# Redesigning a nanobody against a DUF1653 protein

The starting design was a nanobody modelled against a DUF1653 domain-containing protein from the Terrabacteria group, which it gripped mainly through its CDR3 loop. All structures and binding outcomes here were computed rather than measured, and residues are numbered sequentially along each chain, without an antibody scheme.

Target: MREIEENKTYRHFKGNVYKVLFIGNDSEKTDENGNPVKVVIYKSNHDGKIWVRPYDNFISKVDKEKYPSAEQEYRFEMVD

Starting nanobody: QVQLVESGGGLVRPGGSLRLSCAASGSTFSNYYFGWYRQAPGKQRELVARIDTRGSTYYADSVKGRFTISRDNAKNAVYLQMNSLKPEDTAVYYCNADDKYDTGVDYWGQGTQVTVSS

Co-folded model of the target and the binder:
């Protein structure tokens, strides 16, 4: 199981580079066990914009049928 | 939101050419990956070509050397030049967009029919 580290830099498979700021909880969404959905809060190194996405999506693999030229196995990969 | 409108489909004989256009509106065009997909009757929709935000391209093996995807950021348009058309290219062709930030939302056009027939 991959673990995401706060304050580390990750490359998205589409080329942008981000810094993970926080791992948090979605206050309005729960998983099948009733726990808050975990989220990753991350910042674009290019323009400083702050994003959020579900943790399970952040650690997931690239859809190679949609993106057959993608070189990364995972949607985000640590680069530092 | 992005709206996509395809045009340029039609009836053409084998060996002919068509140029499909996809007009995009409603958001910053340069932030999107674009693709052309096609679906023939009774078949699953398949990827034909994609172009990223920097102009790098991908083509399915079945169309390599015959089709060219391009984008014009000044006109907010994506094109598919289809040469040496074959009957097996007959399908509805769809324009697709998804943004470079991978927000998980795809946009699709209504489709344009291409028929290659004697």

CDR3 was rich in aspartates facing positive charges. Asp98 formed a salt bridge with target Lys14 and a hydrogen bond with target Tyr67. Asp102 engaged target His12, Arg53 and Arg75, while Asp106 paired with target Lys66. Asp99 hydrogen-bonded to target Lys14 through backbone, Tyr101 met target Asp47 and Trp51, and Thr103 touched that same tryptophan.

In CDR1, Tyr33 rested on target Lys14. In CDR2, Arg50 lay against target Tyr67, and Tyr58 joined framework Leu47 against target Pro68.

## Round 1

Tyr33 to Trp, Arg50 to Ser and Tyr101 to Asn were together predicted to be tolerated, scoring about level with the start. The substitutions enlarged the ring beside target Lys14 and shortened the side chains facing target Tyr67 and Trp51. The variant could not be placed reliably, so any compensation among them remained unknown. The start stayed the running best.

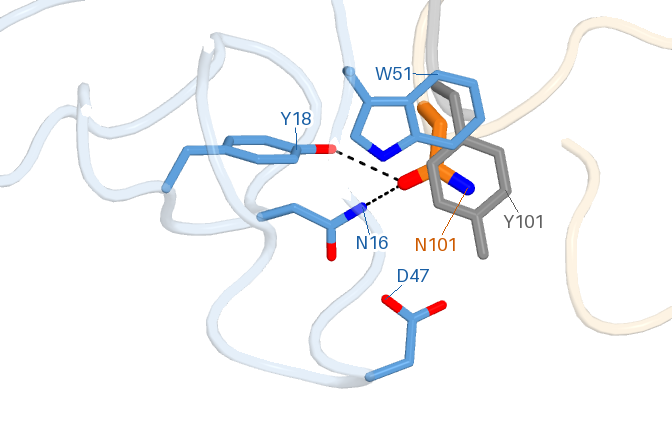
Tyr101 to Asn near target Asp47 and Trp51, with the old side chain gray, the new one orange and target residues blue. In every panel, a dashed line is a polar contact in that particular model; the text follows the consensus of the predictions, so the two can differ.

## Round 2

With Tyr33 to Phe, Asp102 to Glu and Asp106 to Thr, predicted binding was weaker, and the variant was dropped. Its position on the target was uncertain. Threonine could not reproduce the salt bridge to target Lys66, and the longer glutamate may have fitted poorly among target His12, Arg53 and Arg75.

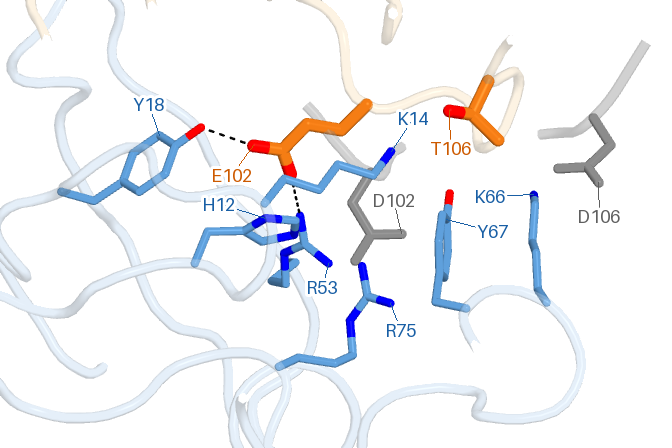
Asp102 to Glu and Asp106 to Thr, with target His12, Arg53, Lys66 and Arg75.

## Round 3

Tyr33 to Trp, Arg54 to Lys and Val105 to Ile were predicted to boost binding, giving a new running best. The broader tryptophan ring kept the contact with target Lys14 and also reached target Tyr67. Positions 54 in CDR2 and 105 in CDR3 made no lasting contact before or after. Better packing was a plausible explanation, although Trp33 was never tested alone and had been part of round 1's unchanged result.

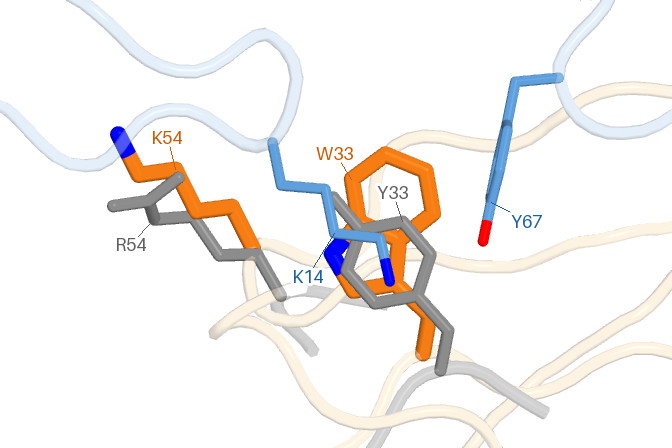
Tyr33 to Trp and Arg54 to Lys, with target Lys14 and Tyr67.

## Round 4

Trp33 to Arg and Lys100 to Tyr made a far poorer predicted binder, which was discarded. No dependable model of the complex emerged. Arginine replaced the ring spanning target Lys14 and Tyr67 with a positive charge that the lysine might repel. Lys100, in CDR3, had only grazed target Lys14, Asn16 and His46.

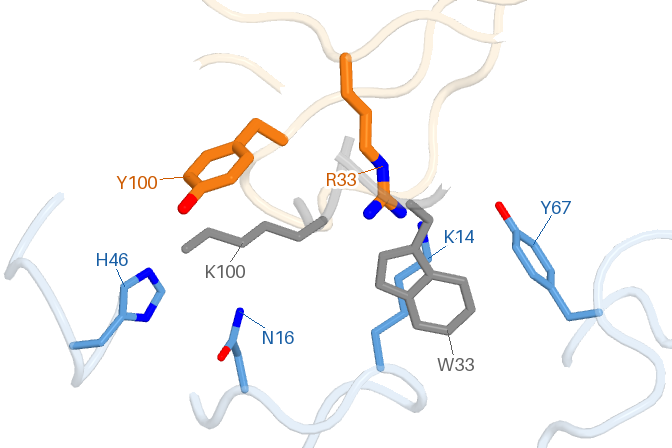
Lys100 to Tyr and Trp33 to Arg, with target Lys14, Asn16, His46 and Tyr67.

## Round 5

The pairing of Arg50 to Ser with Asp98 to Glu was inferior by the score and was not kept. Arg50 had lain along target Tyr67 and hydrogen-bonded to the backbone of target Lys66, probably beyond serine's reach. Glutamate preserved the charge facing target Lys14 but added length. With the binding mode unresolved and Ser50 also present in round 1, neither could be singled out.

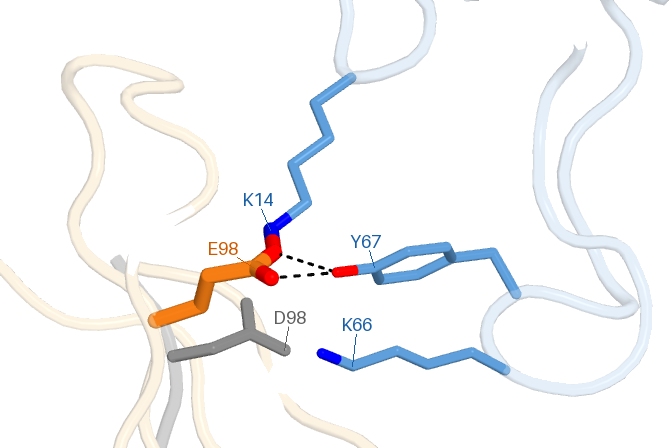
Asp98 to Glu beside target Lys14, Lys66 and Tyr67.

## Round 6

Predicted binding was stronger after Arg50 to Gln and Lys100 to Ile, and this became the running best. Glutamine kept the hydrogen bond to the target Lys66 backbone but lost the packing against target Tyr67. Ile100 only brushed target His12, Lys14, Asn16 and Tyr18, while binder Asp102 gained packing against target Arg53. These contacts did not clearly explain the gain, though removing positive charges near a lysine-bearing surface may have helped.

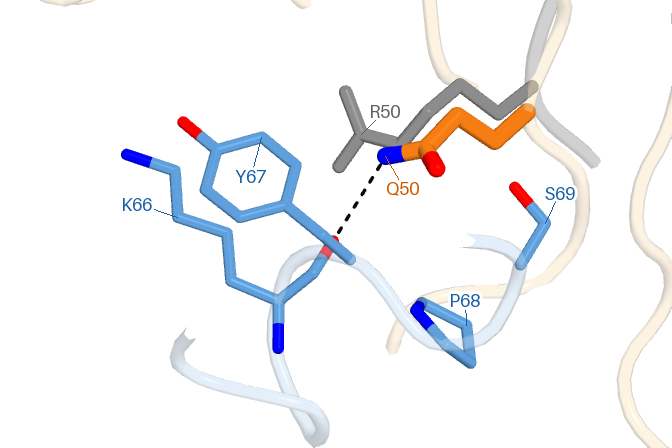
Arg50 to Gln beside target Lys66, Tyr67, Pro68 and Ser69.

## Round 7

Asp98 to Phe and Asp106 to Ser were predicted to be severely damaging, leaving the running best unchanged. The variant had no trustworthy placement. Both substitutions removed CDR3 carboxylates, which had paired with target Lys14 and Lys66, and phenylalanine also could not hydrogen-bond to target Tyr67. Lost charge pairing was a likely cause.

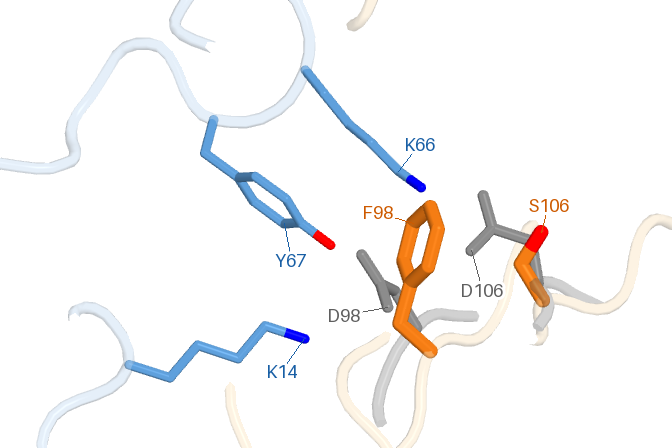
Asp98 to Phe and Asp106 to Ser, with target Lys14, Lys66 and Tyr67.

## Round 8

Combining Gln50 to Tyr, Asp98 to Trp and Asp102 to Trp was predicted to diminish binding sharply, and none was retained. Large rings replaced the glutamine bonded to target Lys66 and the aspartates paired with target Lys14, Arg53 and Arg75. Crowding and lost salt bridges were both possible, but the modelled complex was too uncertain to separate them.

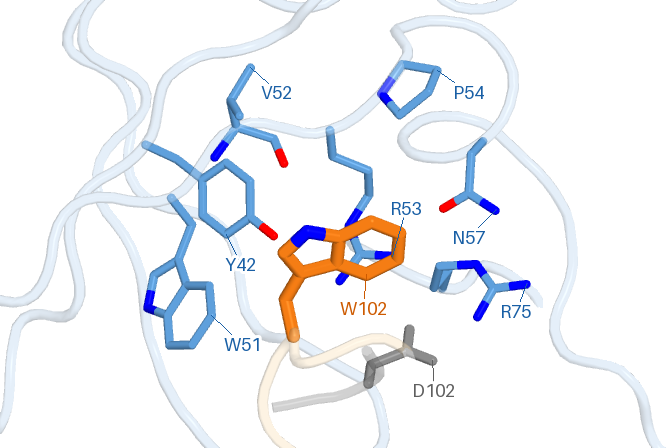
Asp102 to Trp, with the variant laid onto the earlier design's pose, near target Trp51, Arg53 and Arg75.

## Round 9

A variant carrying Trp33 to Ile and Asp98 to Tyr was far inferior by the score and was set aside. Its orientation could not be established. Isoleucine offered less surface than the tryptophan, which by now touched target Phe13, Lys14 and Tyr67. Tyrosine lacked the charge that Asp98 had presented to that lysine, so both substitutions probably disturbed the same patch.

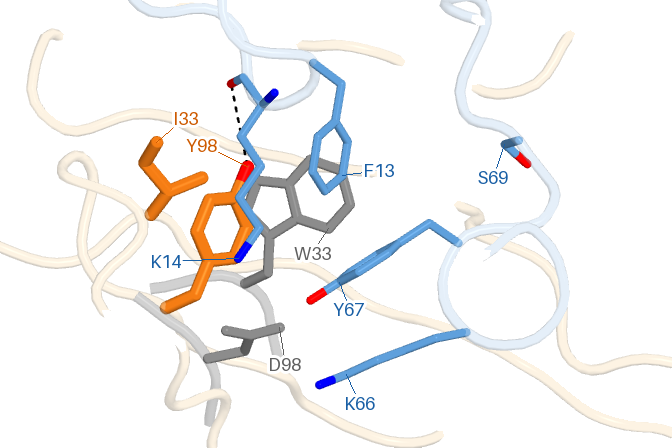
Asp98 to Tyr and Trp33 to Ile, with target Phe13, Lys14 and Tyr67.

## Round 10

Asp98 to Glu with Asp102 to Tyr gave much weaker predicted binding and was not carried forward. Here the new contacts could be read. Glu98 preserved the salt bridge to target Lys14 and the hydrogen bond to target Tyr67. Tyr102, however, left target His12, Arg53 and Arg75 for target Asp47, Lys49 and Trp51.

The neighboring binder residues changed partners too. Tyr101 moved from target Asp47 and Trp51 to target Asn16, Tyr18 and His46, and Asp99 lost its backbone bond to target Lys14. This suggested that Asp102 helped hold the loop in place.

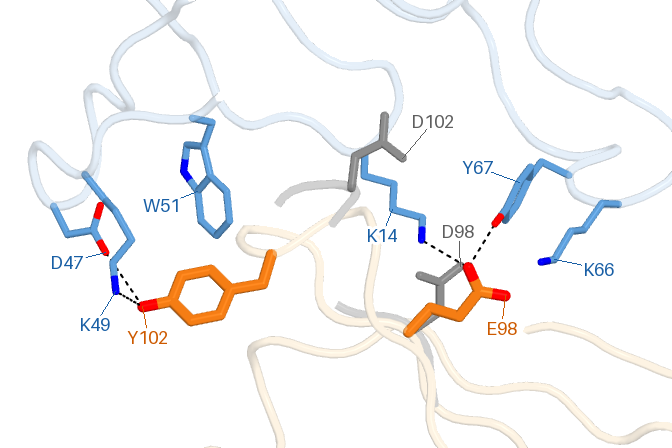
Asp102 to Tyr and Asp98 to Glu, with the old binder laid onto the new pose, near target Lys14, Asp47, Trp51 and Tyr67.

## Round 11

Tyr58 to Leu and Ile100 to Ser produced a much poorer predicted binder, so the running best stood. Leucine removed the CDR2 ring resting on target Pro68, and aromatic rings often stack well against proline. Serine replaced a hydrophobic side chain that had only skimmed the surface near target Lys14 and Asn16. Without a credible model, the cost of each stayed unclear.

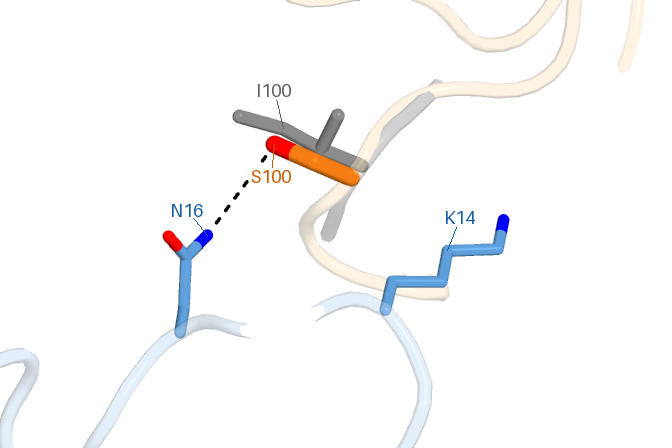
Ile100 to Ser beside target Lys14 and Asn16.

## Round 12

Ile100 to Phe and Asp102 to Tyr were predicted to be heavily damaging and were both abandoned. The nanobody found no well-defined position. Phenylalanine added bulk where contact had been light, and tyrosine again removed the charge facing target Arg53 and Arg75, a possible cause shared with round 10.

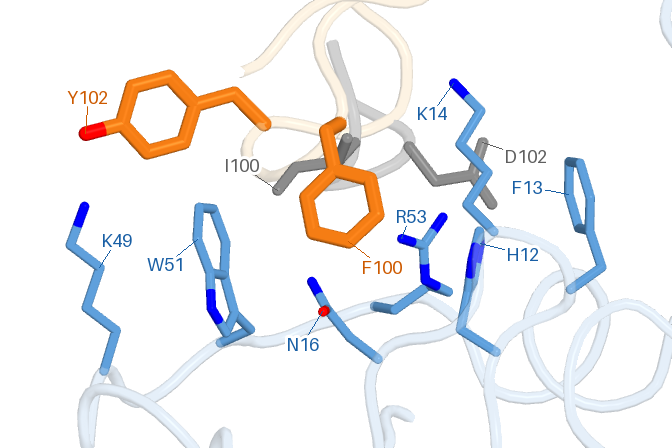
Asp102 to Tyr and Ile100 to Phe, with the variant laid onto the earlier design's pose, near target His12, Lys14, Trp51 and Arg53.

## Round 13

Gln50 to Arg and Asp99 to Ser were predicted to be highly advantageous, and the variant became the running best. The restored arginine kept the bond to the target Lys66 backbone and regained its packing against target Tyr67. Ser99 retained the backbone hydrogen bond to target Lys14, which evidently needed no acidic side chain. Binder Leu47 lost touch with target Pro68.

This design differed from the round 3 design only by Ser99 and Ile100. That pair therefore improved predicted binding with Arg50 in place, though the contacts did not show why.

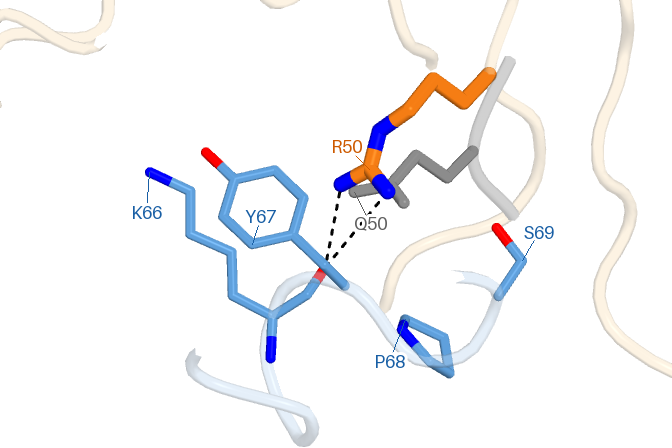
Gln50 to Arg beside target Lys66, Tyr67, Pro68 and Ser69.

## Round 14

After Ser99 to Lys and Tyr101 to Asn, predicted binding was far weaker, and the pair was dropped. The placement was unreliable, but Lys99 would have brought positive charge near target Lys14. Asparagine removed the ring that lay against target Trp51 and hydrogen-bonded to target Asp47, although Asn101 had been tolerated within round 1's combination.

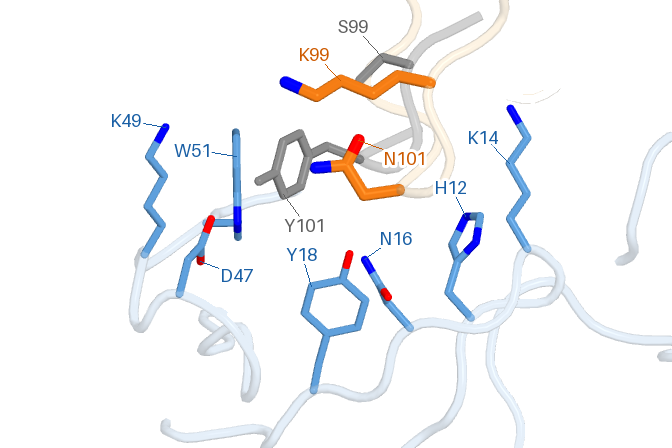
Tyr101 to Asn and Ser99 to Lys, with target Lys14, Asp47 and Trp51.

## Round 15

Tyr58 to Leu, Ser99 to Thr and Asp106 to Thr were predicted to diminish binding greatly, and the running best held. The variant gave up the ring against target Pro68 and Ser69 and the salt bridge to target Lys66. It also added a branched side chain beside the backbone bond to target Lys14. Any of these could have contributed, and no convincing complex was obtained.

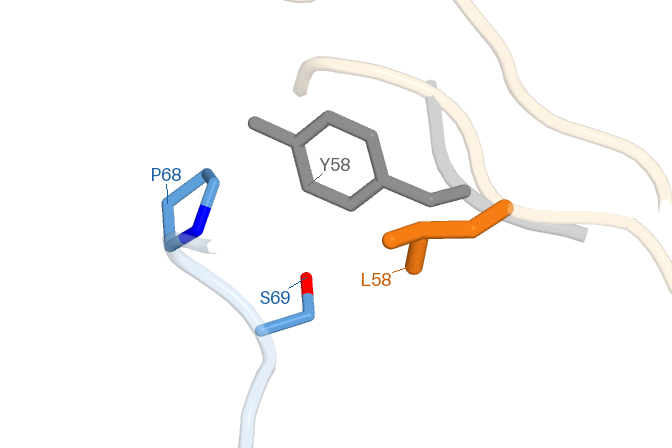
Tyr58 to Leu beside target Pro68 and Ser69.

## Round 16

The combination of Arg50 to Gly, Tyr101 to His and Asp102 to Thr was markedly inferior by the score and was discarded. Glycine left no side chain for target Lys66 and Tyr67, histidine offered target Trp51 a smaller ring, and threonine had no charge for target Arg53 and Arg75. The fit was uncertain, but several contacts had probably suffered at once.

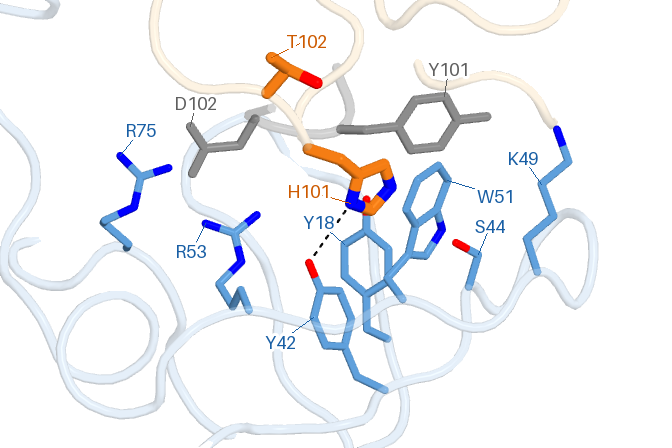
Tyr101 to His and Asp102 to Thr, with target Trp51, Arg53 and Arg75.

## What this target wants

The best design came from round 13. It was a far better predicted binder than the start, with a confidently modelled interface, and carried Tyr33 to Trp, Arg54 to Lys, Asp99 to Ser, Lys100 to Ile and Val105 to Ile.

Final nanobody: QVQLVESGGGLVRPGGSLRLSCAASGSTFSNYWFGWYRQAPGKQRELVARIDTKGSTYYADSVKGRFTISRDNAKNAVYLQMNSLKPEDTAVYYCNADSIYDTGIDYWGQGTQVTVSS

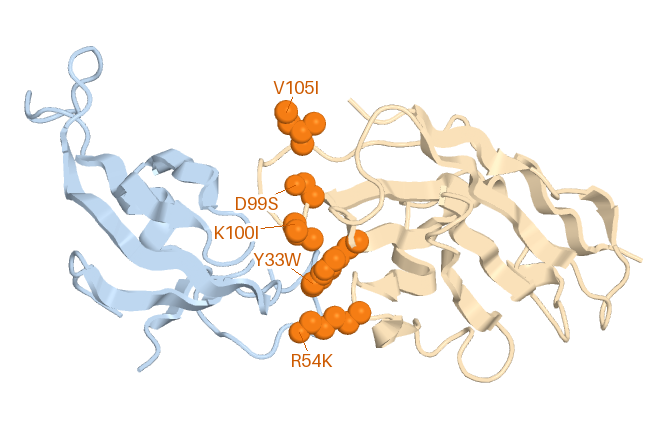
The whole final complex, with the target pale blue, the binder pale orange and the side chains that differ from the start as orange spheres.

The predictions favored aspartates at binder position 98 for target Lys14 and Tyr67, at 102 for target His12, Arg53 and Arg75, and at 106 for target Lys66. Around them, they favored Trp33 against target Lys14 and Tyr67, Arg50 reaching target Tyr67 and the Lys66 backbone, Tyr58 on target Pro68, and Tyr101 at target Asp47 and Trp51. Positions 99 and 100 did best with uncharged serine and isoleucine.

Since substitutions always came in groups, these preferences remained inferences. The predictions argued against shrinking the rings at 33 and 58, adding positive charge near target Lys14 and, most consistently, replacing Asp98 or Asp102, especially with bulky aromatics.